# Nanobody Edits Against FAD Assembly Factor SdhE: Worked Questions

The target is the FAD assembly factor SdhE from Alphaproteobacteria.

Target sequence: MNQSLGLTEYYQRFISLHCKLVHNHEFKMDDFRKRLLYKASHRGMKEADRLIGDFALARIGTLSESQLTSFDLLLDESDNDLLKWIMEREEIPGWVDSNLITEIINFNNEQ

Starting nanobody sequence: QVQLQESGGGLVQPGGSLRLSCAASGTTVSSYAMGWYRQAPGKERELVASIQNNGFIVYAESVEGRFTISRDNVKNTLYLQMNSLKPEDTAMYYCRDINTNSWGQGTQVTVSS

Every structure and every binding outcome below is the output of a structure prediction model, not a laboratory measurement.

## The CDR2 Loop

Binder residue Phe56, counting straight along the chain, sits in CDR2. What happens to binding in the mutant p.Phe56Tyr, which adds a hydroxyl to the ring?

Prediction: the edit is predicted to be neutral, so the template stays as it was. Phe56 packs on the target's Asp30, Arg33, Ile60 and Gly61. Tyr56 keeps the last three and exchanges its packing on Asp30 for a hydrogen bond to it. The ring is nearly the same size, which may be why one new polar contact changes so little overall.

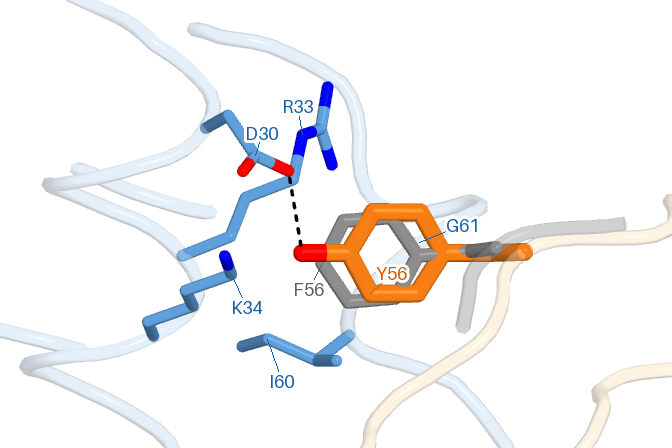
Close-up of p.Phe56Tyr near target residues Asp30, Arg33, Lys34, Ile60 and Gly61, with the old side chain gray, the new one orange and the target's residues blue. These views use one predicted model apiece and draw its polar contacts as dashes; only those that persist from model to model count as bonds in the text.

Ser50 lies at the start of the CDR2 region, close to the target's Leu57. How does the mutant p.Ser50Leu compare with the template?

Prediction: computed binding goes up, and Leu50 is carried forward in the new template. Ser50 merely grazes Leu57, whereas Leu50 packs against it. Nearby, binder Val58 now also reaches Lys34, and binder Ile98 trades packing on Asp54 for packing on Ala58. Gln52 gives up its packing on Leu57. A likely reason for the gain is that a greasy side chain suits a greasy neighbor better than a small polar one does.

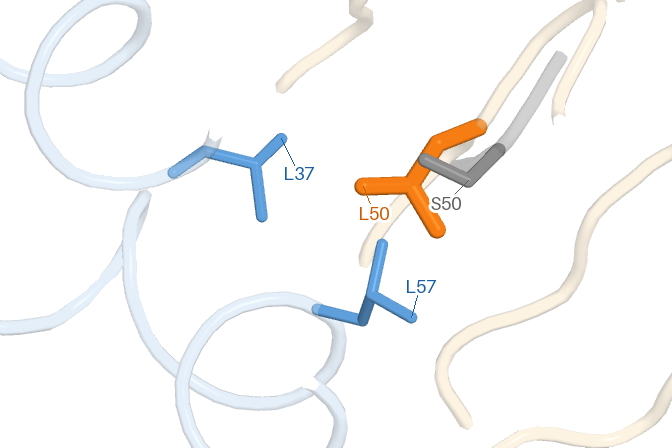
Close-up of p.Ser50Leu near target residues Leu37 and Leu57.

Gln52, also in CDR2, uses its side chain to hydrogen-bond to the target's backbone at Ala56, Leu57, Ala58 and Gly61, and it packs on Ala58 and Arg59. What does the mutant p.Gln52Arg do?

Prediction: the edit is computed to be strongly unfavorable, and the template is unchanged. The model finds no placement of Arg52 that can be trusted, so its new contacts cannot be read; what is at stake is the whole set of Gln52 contacts. Arg is longer than Gln and positively charged, and probably cannot take over the role of the neutral amide.

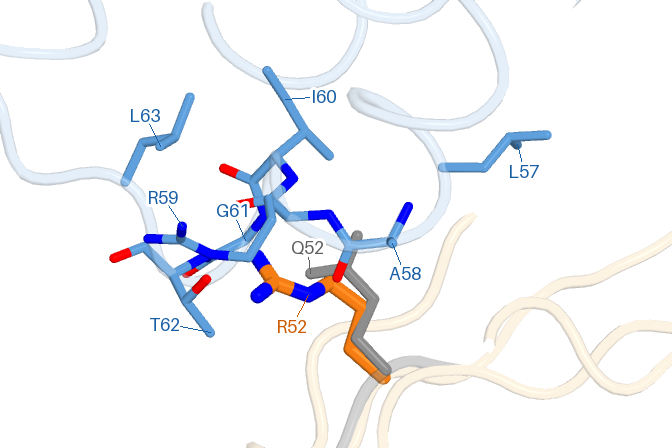
Close-up of p.Gln52Arg, laid onto the earlier design's pose, near target residues Leu57, Ala58, Arg59, Ile60, Gly61, Thr62 and Leu63.

## Where CDR2 Meets CDR3

Ile98 in CDR3 packs on the target's Leu57 and Ala58, and its backbone hydrogen-bonds to Gln111. What follows when it is edited together with Gln52, in the mutant p.Gln52Ile + p.Ile98Val?

Prediction: the pair comes out far behind the template, which is kept. Neither new side chain has a reliable modelled position. Ile52 has no polar group with which to replace the side-chain hydrogen bonds of Gln52, a plausible source of trouble, but this mutant alone cannot divide the loss between its two edits.

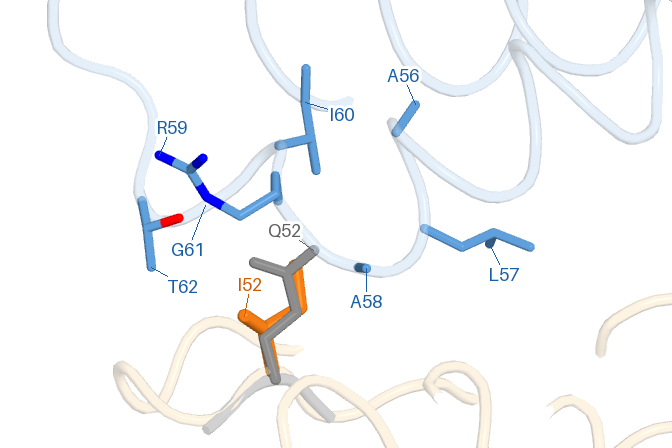
Close-up of the p.Gln52Ile edit, laid onto the earlier design's pose, near target residues Ala56, Leu57, Ala58, Arg59, Ile60, Gly61 and Thr62.

Now take the CDR3 edit alone. How does the mutant p.Ile98Val fare?

Prediction: computed binding is about level with the template, which does not change. Val98 still packs on Leu57, and its backbone still hydrogen-bonds to Gln111; packing on Ala58 gives way to packing on Asp54. Val is only a little smaller than Ile and just as hydrophobic, which probably explains the tolerance. The result also shifts suspicion for the previous mutant's large loss toward Ile52, though the two edits could still interact.

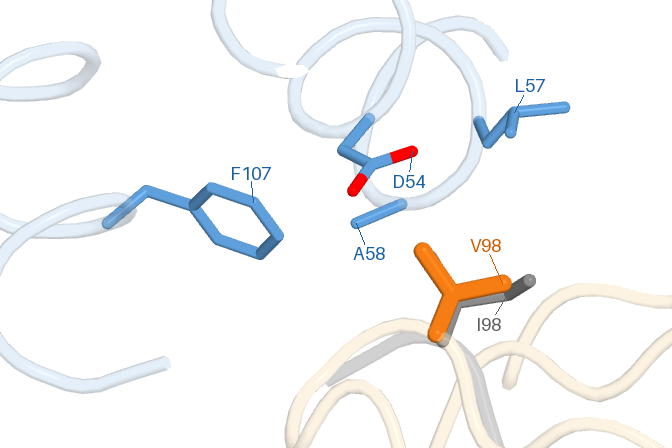
Close-up of p.Ile98Val near target residues Asp54, Leu57, Ala58 and Phe107.

Gln52 can also be exchanged for an aromatic residue that keeps a polar group. What does the mutant p.Gln52Tyr do?

Prediction: this edit is predicted to be highly deleterious, and Gln52 stays in the template. Tyr52 gets no dependable pose, leaving nothing to show that it recovers the hydrogen bonds to the backbone of Ala56, Leu57, Ala58 and Gly61. Tyr is bulkier than Gln and carries a hydroxyl in place of an amide, so it is probably a poor substitute here.

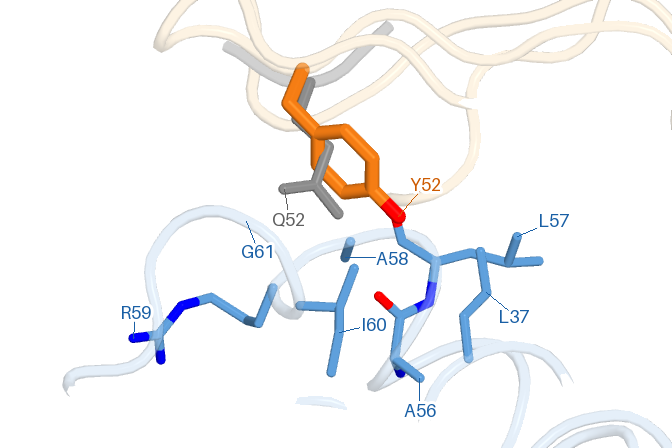
Close-up of p.Gln52Tyr, laid onto the earlier design's pose, near target residues Leu37, Ala56, Leu57, Ala58, Arg59, Ile60 and Gly61.

Leu50 packs on Leu57, while Phe56 covers Asp30, Arg33, Ile60 and Gly61. What happens when both change, in the mutant p.Leu50Tyr + p.Phe56His?

Prediction: the double mutant is predicted to weaken binding greatly, and the template stands. The model is unsure where either new side chain goes. Both edits put more polar groups where hydrophobic ones had been packing, which may hurt, but nothing here shows which of them matters more.

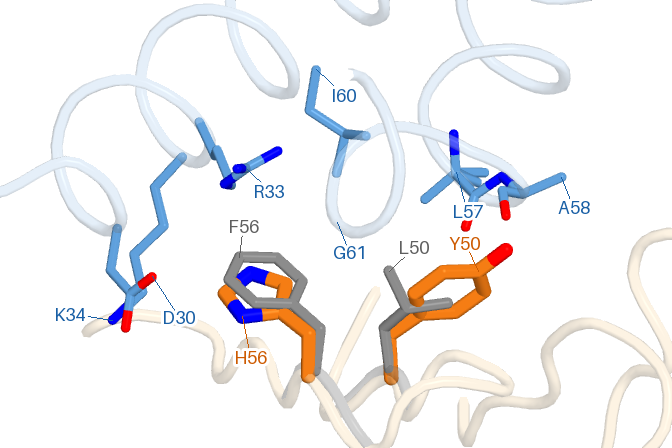
Close-up of p.Leu50Tyr + p.Phe56His, laid onto the earlier design's pose, near target residues Asp30, Arg33, Lys34, Leu57, Ala58, Ile60 and Gly61.

Arg96 in CDR3 forms a salt bridge with the target's Asp54. What is the effect of the mutant p.Arg96Leu?

Prediction: computed binding goes down sharply, so Arg96 is retained. Leu96 has no confident position in the model. Leu carries no charge and cannot form a salt bridge with Asp54; losing that pairing is the likeliest reason for the drop.

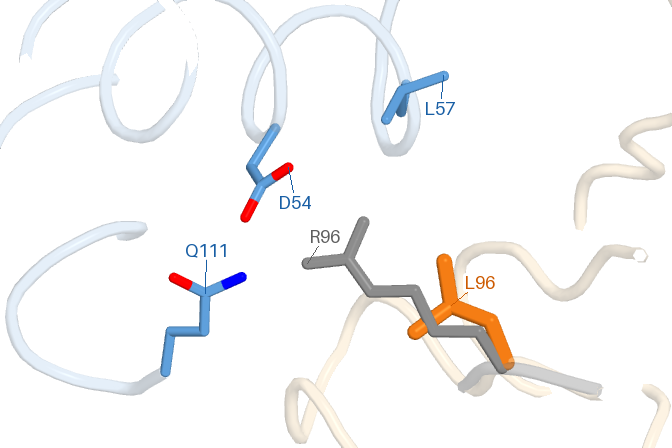
Close-up of p.Arg96Leu, laid onto the earlier design's pose, near target residues Asp54, Leu57 and Gln111.

## The Outer Side of CDR2

Val58 in CDR2 packs on the target's Lys34 and Leu37. What does a larger, aromatic side chain do there, in the mutant p.Val58Phe?

Prediction: the edit is computed to be unfavorable, and the template keeps Val58. Phe58 holds on to Lys34 and Leu37 and adds Met29, but the binder's pose shifts. Phe56 gains Phe27 and Met29 while losing Asp30 and Ile60, Gln52 loses its packing on Arg59, and binder Ile57 picks up Glu26. The bulkier ring may be pushing the loop away from its earlier arrangement, so that contacts gained at one residue cost contacts at others.

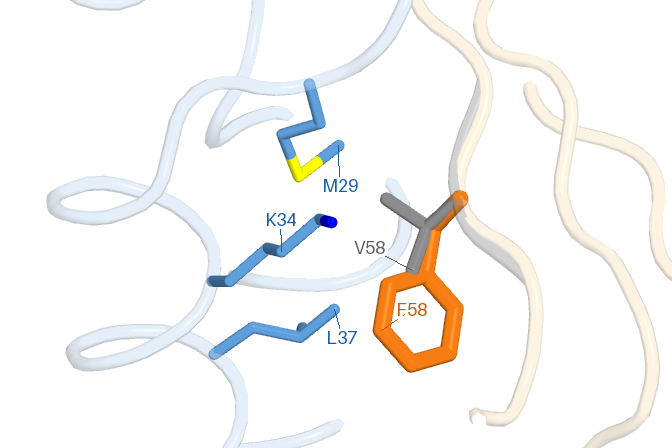
Close-up of p.Val58Phe, with the old binder laid onto the new pose, near target residues Met29, Lys34 and Leu37.

Asn101 in CDR3 packs on the target's Gln111. How does the mutant p.Gln52Ile + p.Asn101Leu compare with the template?

Prediction: it falls far behind in the prediction, and neither edit is kept. Both new side chains lack a trustworthy pose. Ile52 again removes the amide behind the hydrogen bonds to the target's backbone, which probably contributes. What Leu101 does by itself remains unknown.

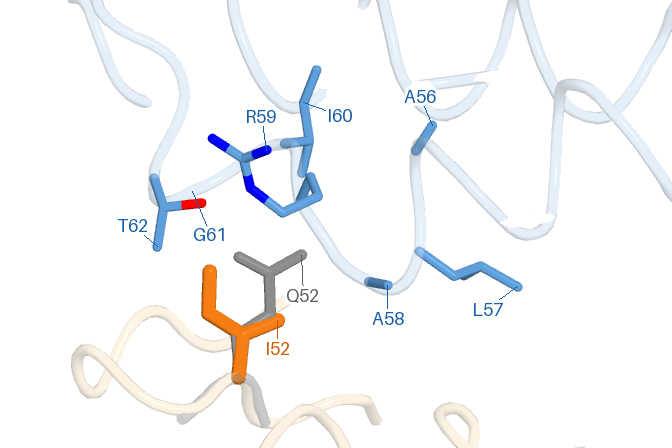
Close-up of the p.Gln52Ile edit, laid onto the earlier design's pose, near target residues Ala56, Leu57, Ala58, Arg59, Ile60, Gly61 and Thr62.

Positions 56 and 58 sit close together in CDR2. What happens when both change, in the mutant p.Phe56Trp + p.Val58Tyr?

Prediction: the pair is predicted to strengthen binding, and both edits enter the new template. Phe56 packs on Asp30, Arg33, Ile60 and Gly61; Trp56 hydrogen-bonds to Asp30 and packs on Arg33, Lys34, Ile60 and Gly61. Tyr58 packs on Lys34 and Leu37, just as Val58 does. The larger aromatic surface with some polar character may suit this mixed patch of charged and greasy residues, but the gain belongs to the pair until the edits are separated.

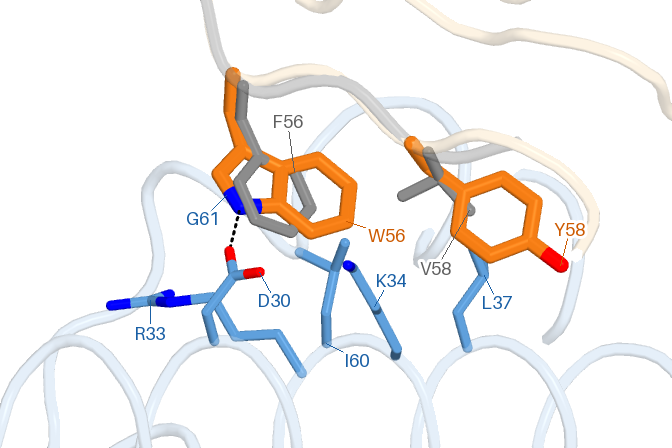
Close-up of p.Phe56Trp + p.Val58Tyr near target residues Asp30, Arg33, Lys34, Leu37, Ile60 and Gly61.

## From CDR1 Back to the Core

Tyr32 belongs to CDR1 and has no steady contact with the target. What does the mutant p.Tyr32Ser do?

Prediction: the edit is predicted to be beneficial, and Ser32 is carried forward. Ser32 has no steady target contact either, so the contacts do not explain the improvement.

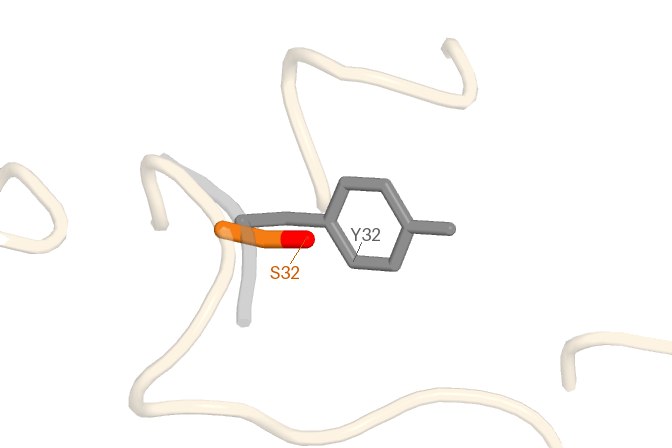
Close-up of p.Tyr32Ser, with no target residue close enough to be drawn.

Leu50 packs on the target's Leu57. Does a hydrophobic ring serve as well, in the mutant p.Leu50Phe?

Prediction: no; computed binding drops by a large margin, and Leu50 remains. The model gives Phe50 no firm placement. Phe is as greasy as Leu but bulkier, so size is the likelier problem. Tyr50 also appeared in a mutant that fared badly, though alongside another edit.

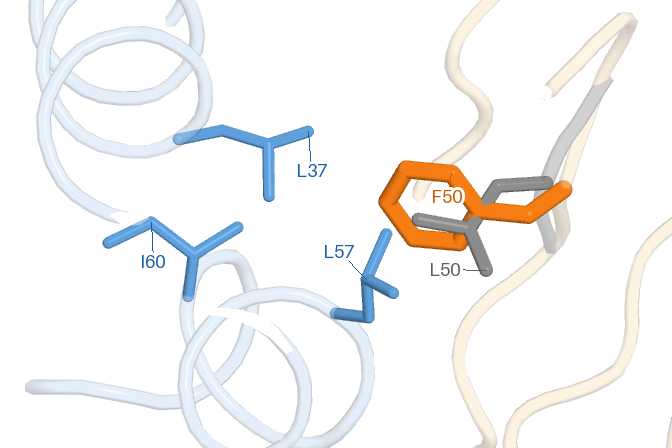
Close-up of p.Leu50Phe, laid onto the earlier design's pose, near target residues Leu37, Leu57 and Ile60.

Ile98 packs on Leu57 and Ala58 while its backbone hydrogen-bonds to Gln111. What happens when its side chain is removed, in the mutant p.Ile98Gly?

Prediction: the edit is predicted to be severely deleterious, so the template keeps Ile98. Gly98 has no reliable modelled pose. It has no side chain to pack on Leu57 or Ala58, and that missing hydrophobic surface is the probable cause, especially as the slightly smaller Val is tolerated here.

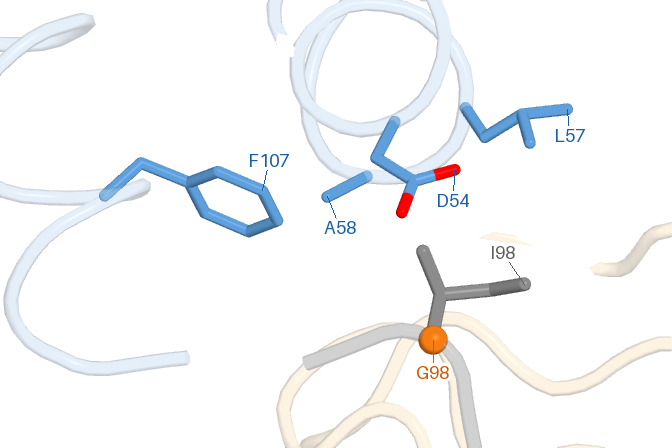
Close-up of p.Ile98Gly, laid onto the earlier design's pose, near target residues Asp54, Leu57, Ala58 and Phe107.

## The Aromatic Pair in CDR2

In the template, Trp56 hydrogen-bonds to Asp30 and packs on Arg33, Lys34, Leu37, Ile60 and Gly61, beside Tyr58 on Lys34 and Leu37. What does the mutant p.Trp56Met + p.Tyr58Glu do?

Prediction: the double mutant lands far behind the template, which is kept. The pose shifts. Met56 packs on Phe27, Met29, Arg33 and Gly61, without the hydrogen bond to Asp30. Glu58 forms a salt bridge with Lys34 and packs on it and on Met29, but no longer on Leu37. Elsewhere, binder Glu64 pairs with Lys28 and binder Ile57 reaches Glu26 and Phe27, while Gln52 loses its packing on Ala58 and Arg59. The new charge pairs apparently do not make up for the lost aromatic surface, and the two edits cannot be judged separately.

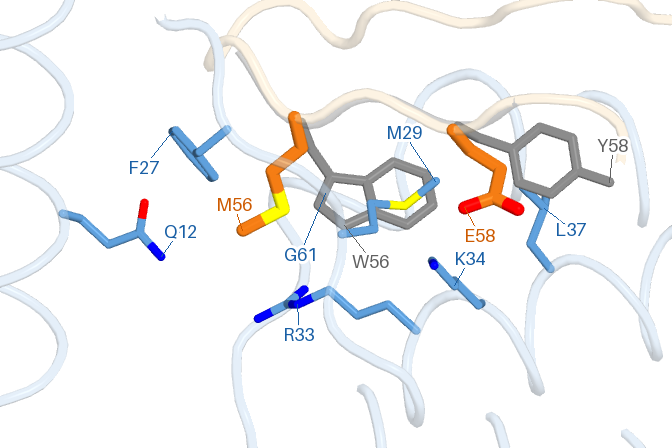
Close-up of p.Trp56Met + p.Tyr58Glu, with the old binder laid onto the new pose, near target residues Gln12, Phe27, Met29, Arg33, Lys34, Leu37 and Gly61.

Consider position 58 alone. How does the mutant p.Tyr58Ile compare?

Prediction: it is predicted to weaken binding, and Tyr58 stays. Ile58 still packs on Lys34 and Leu37, but neighboring Trp56 no longer packs on Lys34. Ile lacks both the ring and the hydroxyl of Tyr, and one or both may matter beside a charged Lys.

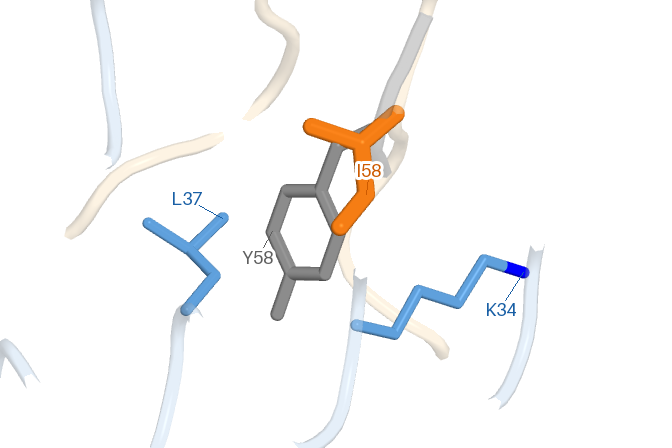
Close-up of p.Tyr58Ile near target residues Lys34 and Leu37.

Next, position 56 alone. What does the mutant p.Trp56Phe do?

Prediction: computed binding goes down, and Trp56 is retained. Phe56 keeps Arg33 and Gly61 and gains Phe27, but loses the hydrogen bond to Asp30 and the packing on Lys34, Leu37 and Ile60. Binder Ile57 gains backbone hydrogen bonds with Phe27 and Met29, Tyr58 adds Met29, and Gln52 loses Arg59. The smaller Phe ring probably covers less of this surface than Trp does.

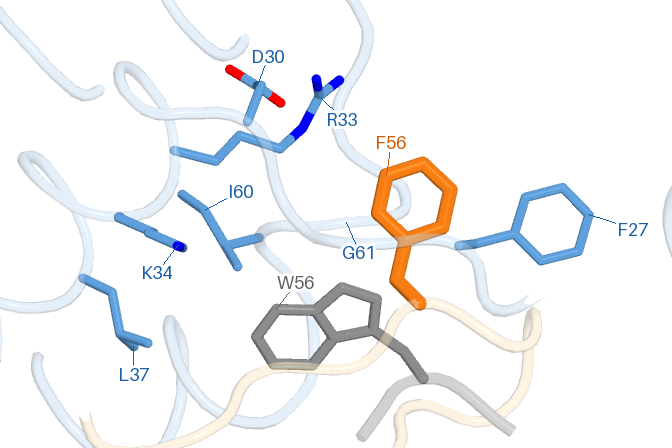
Close-up of p.Trp56Phe near target residues Phe27, Asp30, Arg33, Lys34, Leu37, Ile60 and Gly61.

## The CDR3 Tip

Asn99 in CDR3 only skims the target's Ala58, Phe107, Glu110 and Gln111. What does a negative charge bring, in the mutant p.Asn99Asp?

Prediction: the edit comes out roughly even with the template, which is not changed. Asp99 forms a salt bridge with the target's Arg59, yet computed binding does not rise. The negatively charged Glu110 close by may offset the benefit, though the contacts do not prove it.

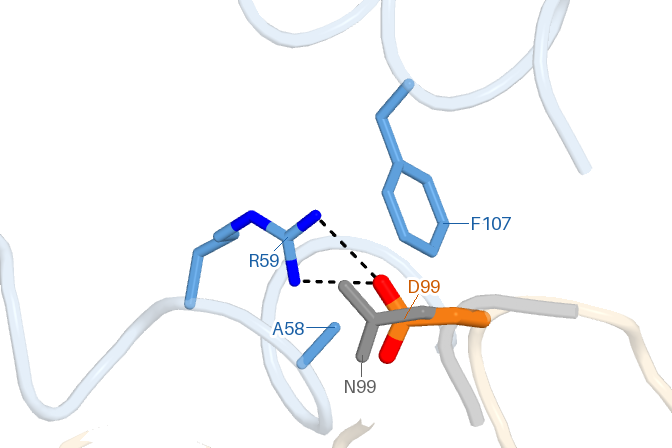
Close-up of p.Asn99Asp near target residues Ala58, Arg59 and Phe107.

## The Resulting Design

The best design carries p.Tyr32Ser + p.Ser50Leu + p.Phe56Trp + p.Val58Tyr, and its computed binding is far above that of the starting nanobody.

Final nanobody sequence: QVQLQESGGGLVQPGGSLRLSCAASGTTVSSSAMGWYRQAPGKERELVALIQNNGWIYYAESVEGRFTISRDNVKNTLYLQMNSLKPEDTAMYYCRDINTNSWGQGTQVTVSS

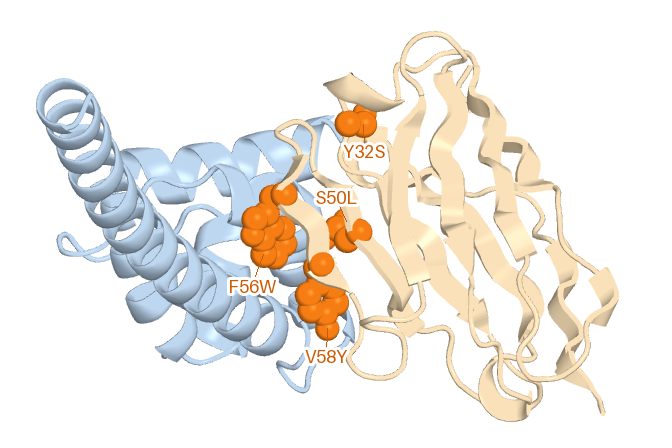
The whole final complex, with the target pale blue, the binder pale orange and the side chains that differ from the start shown as orange spheres.

## What This Target Wants From a Binder

The predictions favor a CDR2 loop that combines one precise polar residue with well-sized hydrophobic and aromatic ones. At position 52 they favor Gln, whose side chain hydrogen-bonds to the target's backbone from Ala56 to Gly61. Arg and Tyr each cost a great deal there, and Ile appears only in double mutants that do equally badly. At position 50, Leu suits the target's Leu57 better than Ser does, while Phe is strongly disfavored.

At position 56, a large aromatic is favored over Asp30, Arg33, Lys34, Leu37 and Ile60: Trp outperforms Phe in the final setting, whereas Tyr merely matched Phe in the original one. At position 58, Tyr beats Ile beside Trp56, and Phe did worse than Val beside Phe56. How much Trp56 and Tyr58 each added when they arrived together remains open.

In CDR3, the predictions favor a positive charge at position 96 facing Asp54, and a branched hydrophobic residue, Ile or Val, at position 98 against Leu57. Gly at 98 is best avoided. An extra salt bridge is no guarantee of improvement, as Asp99 shows. Ser32 helps for reasons the contacts leave unexplained. Ala33 and Asn54 also touch the target but were never varied, and Asn101 was changed only alongside Gln52, so their importance is untested.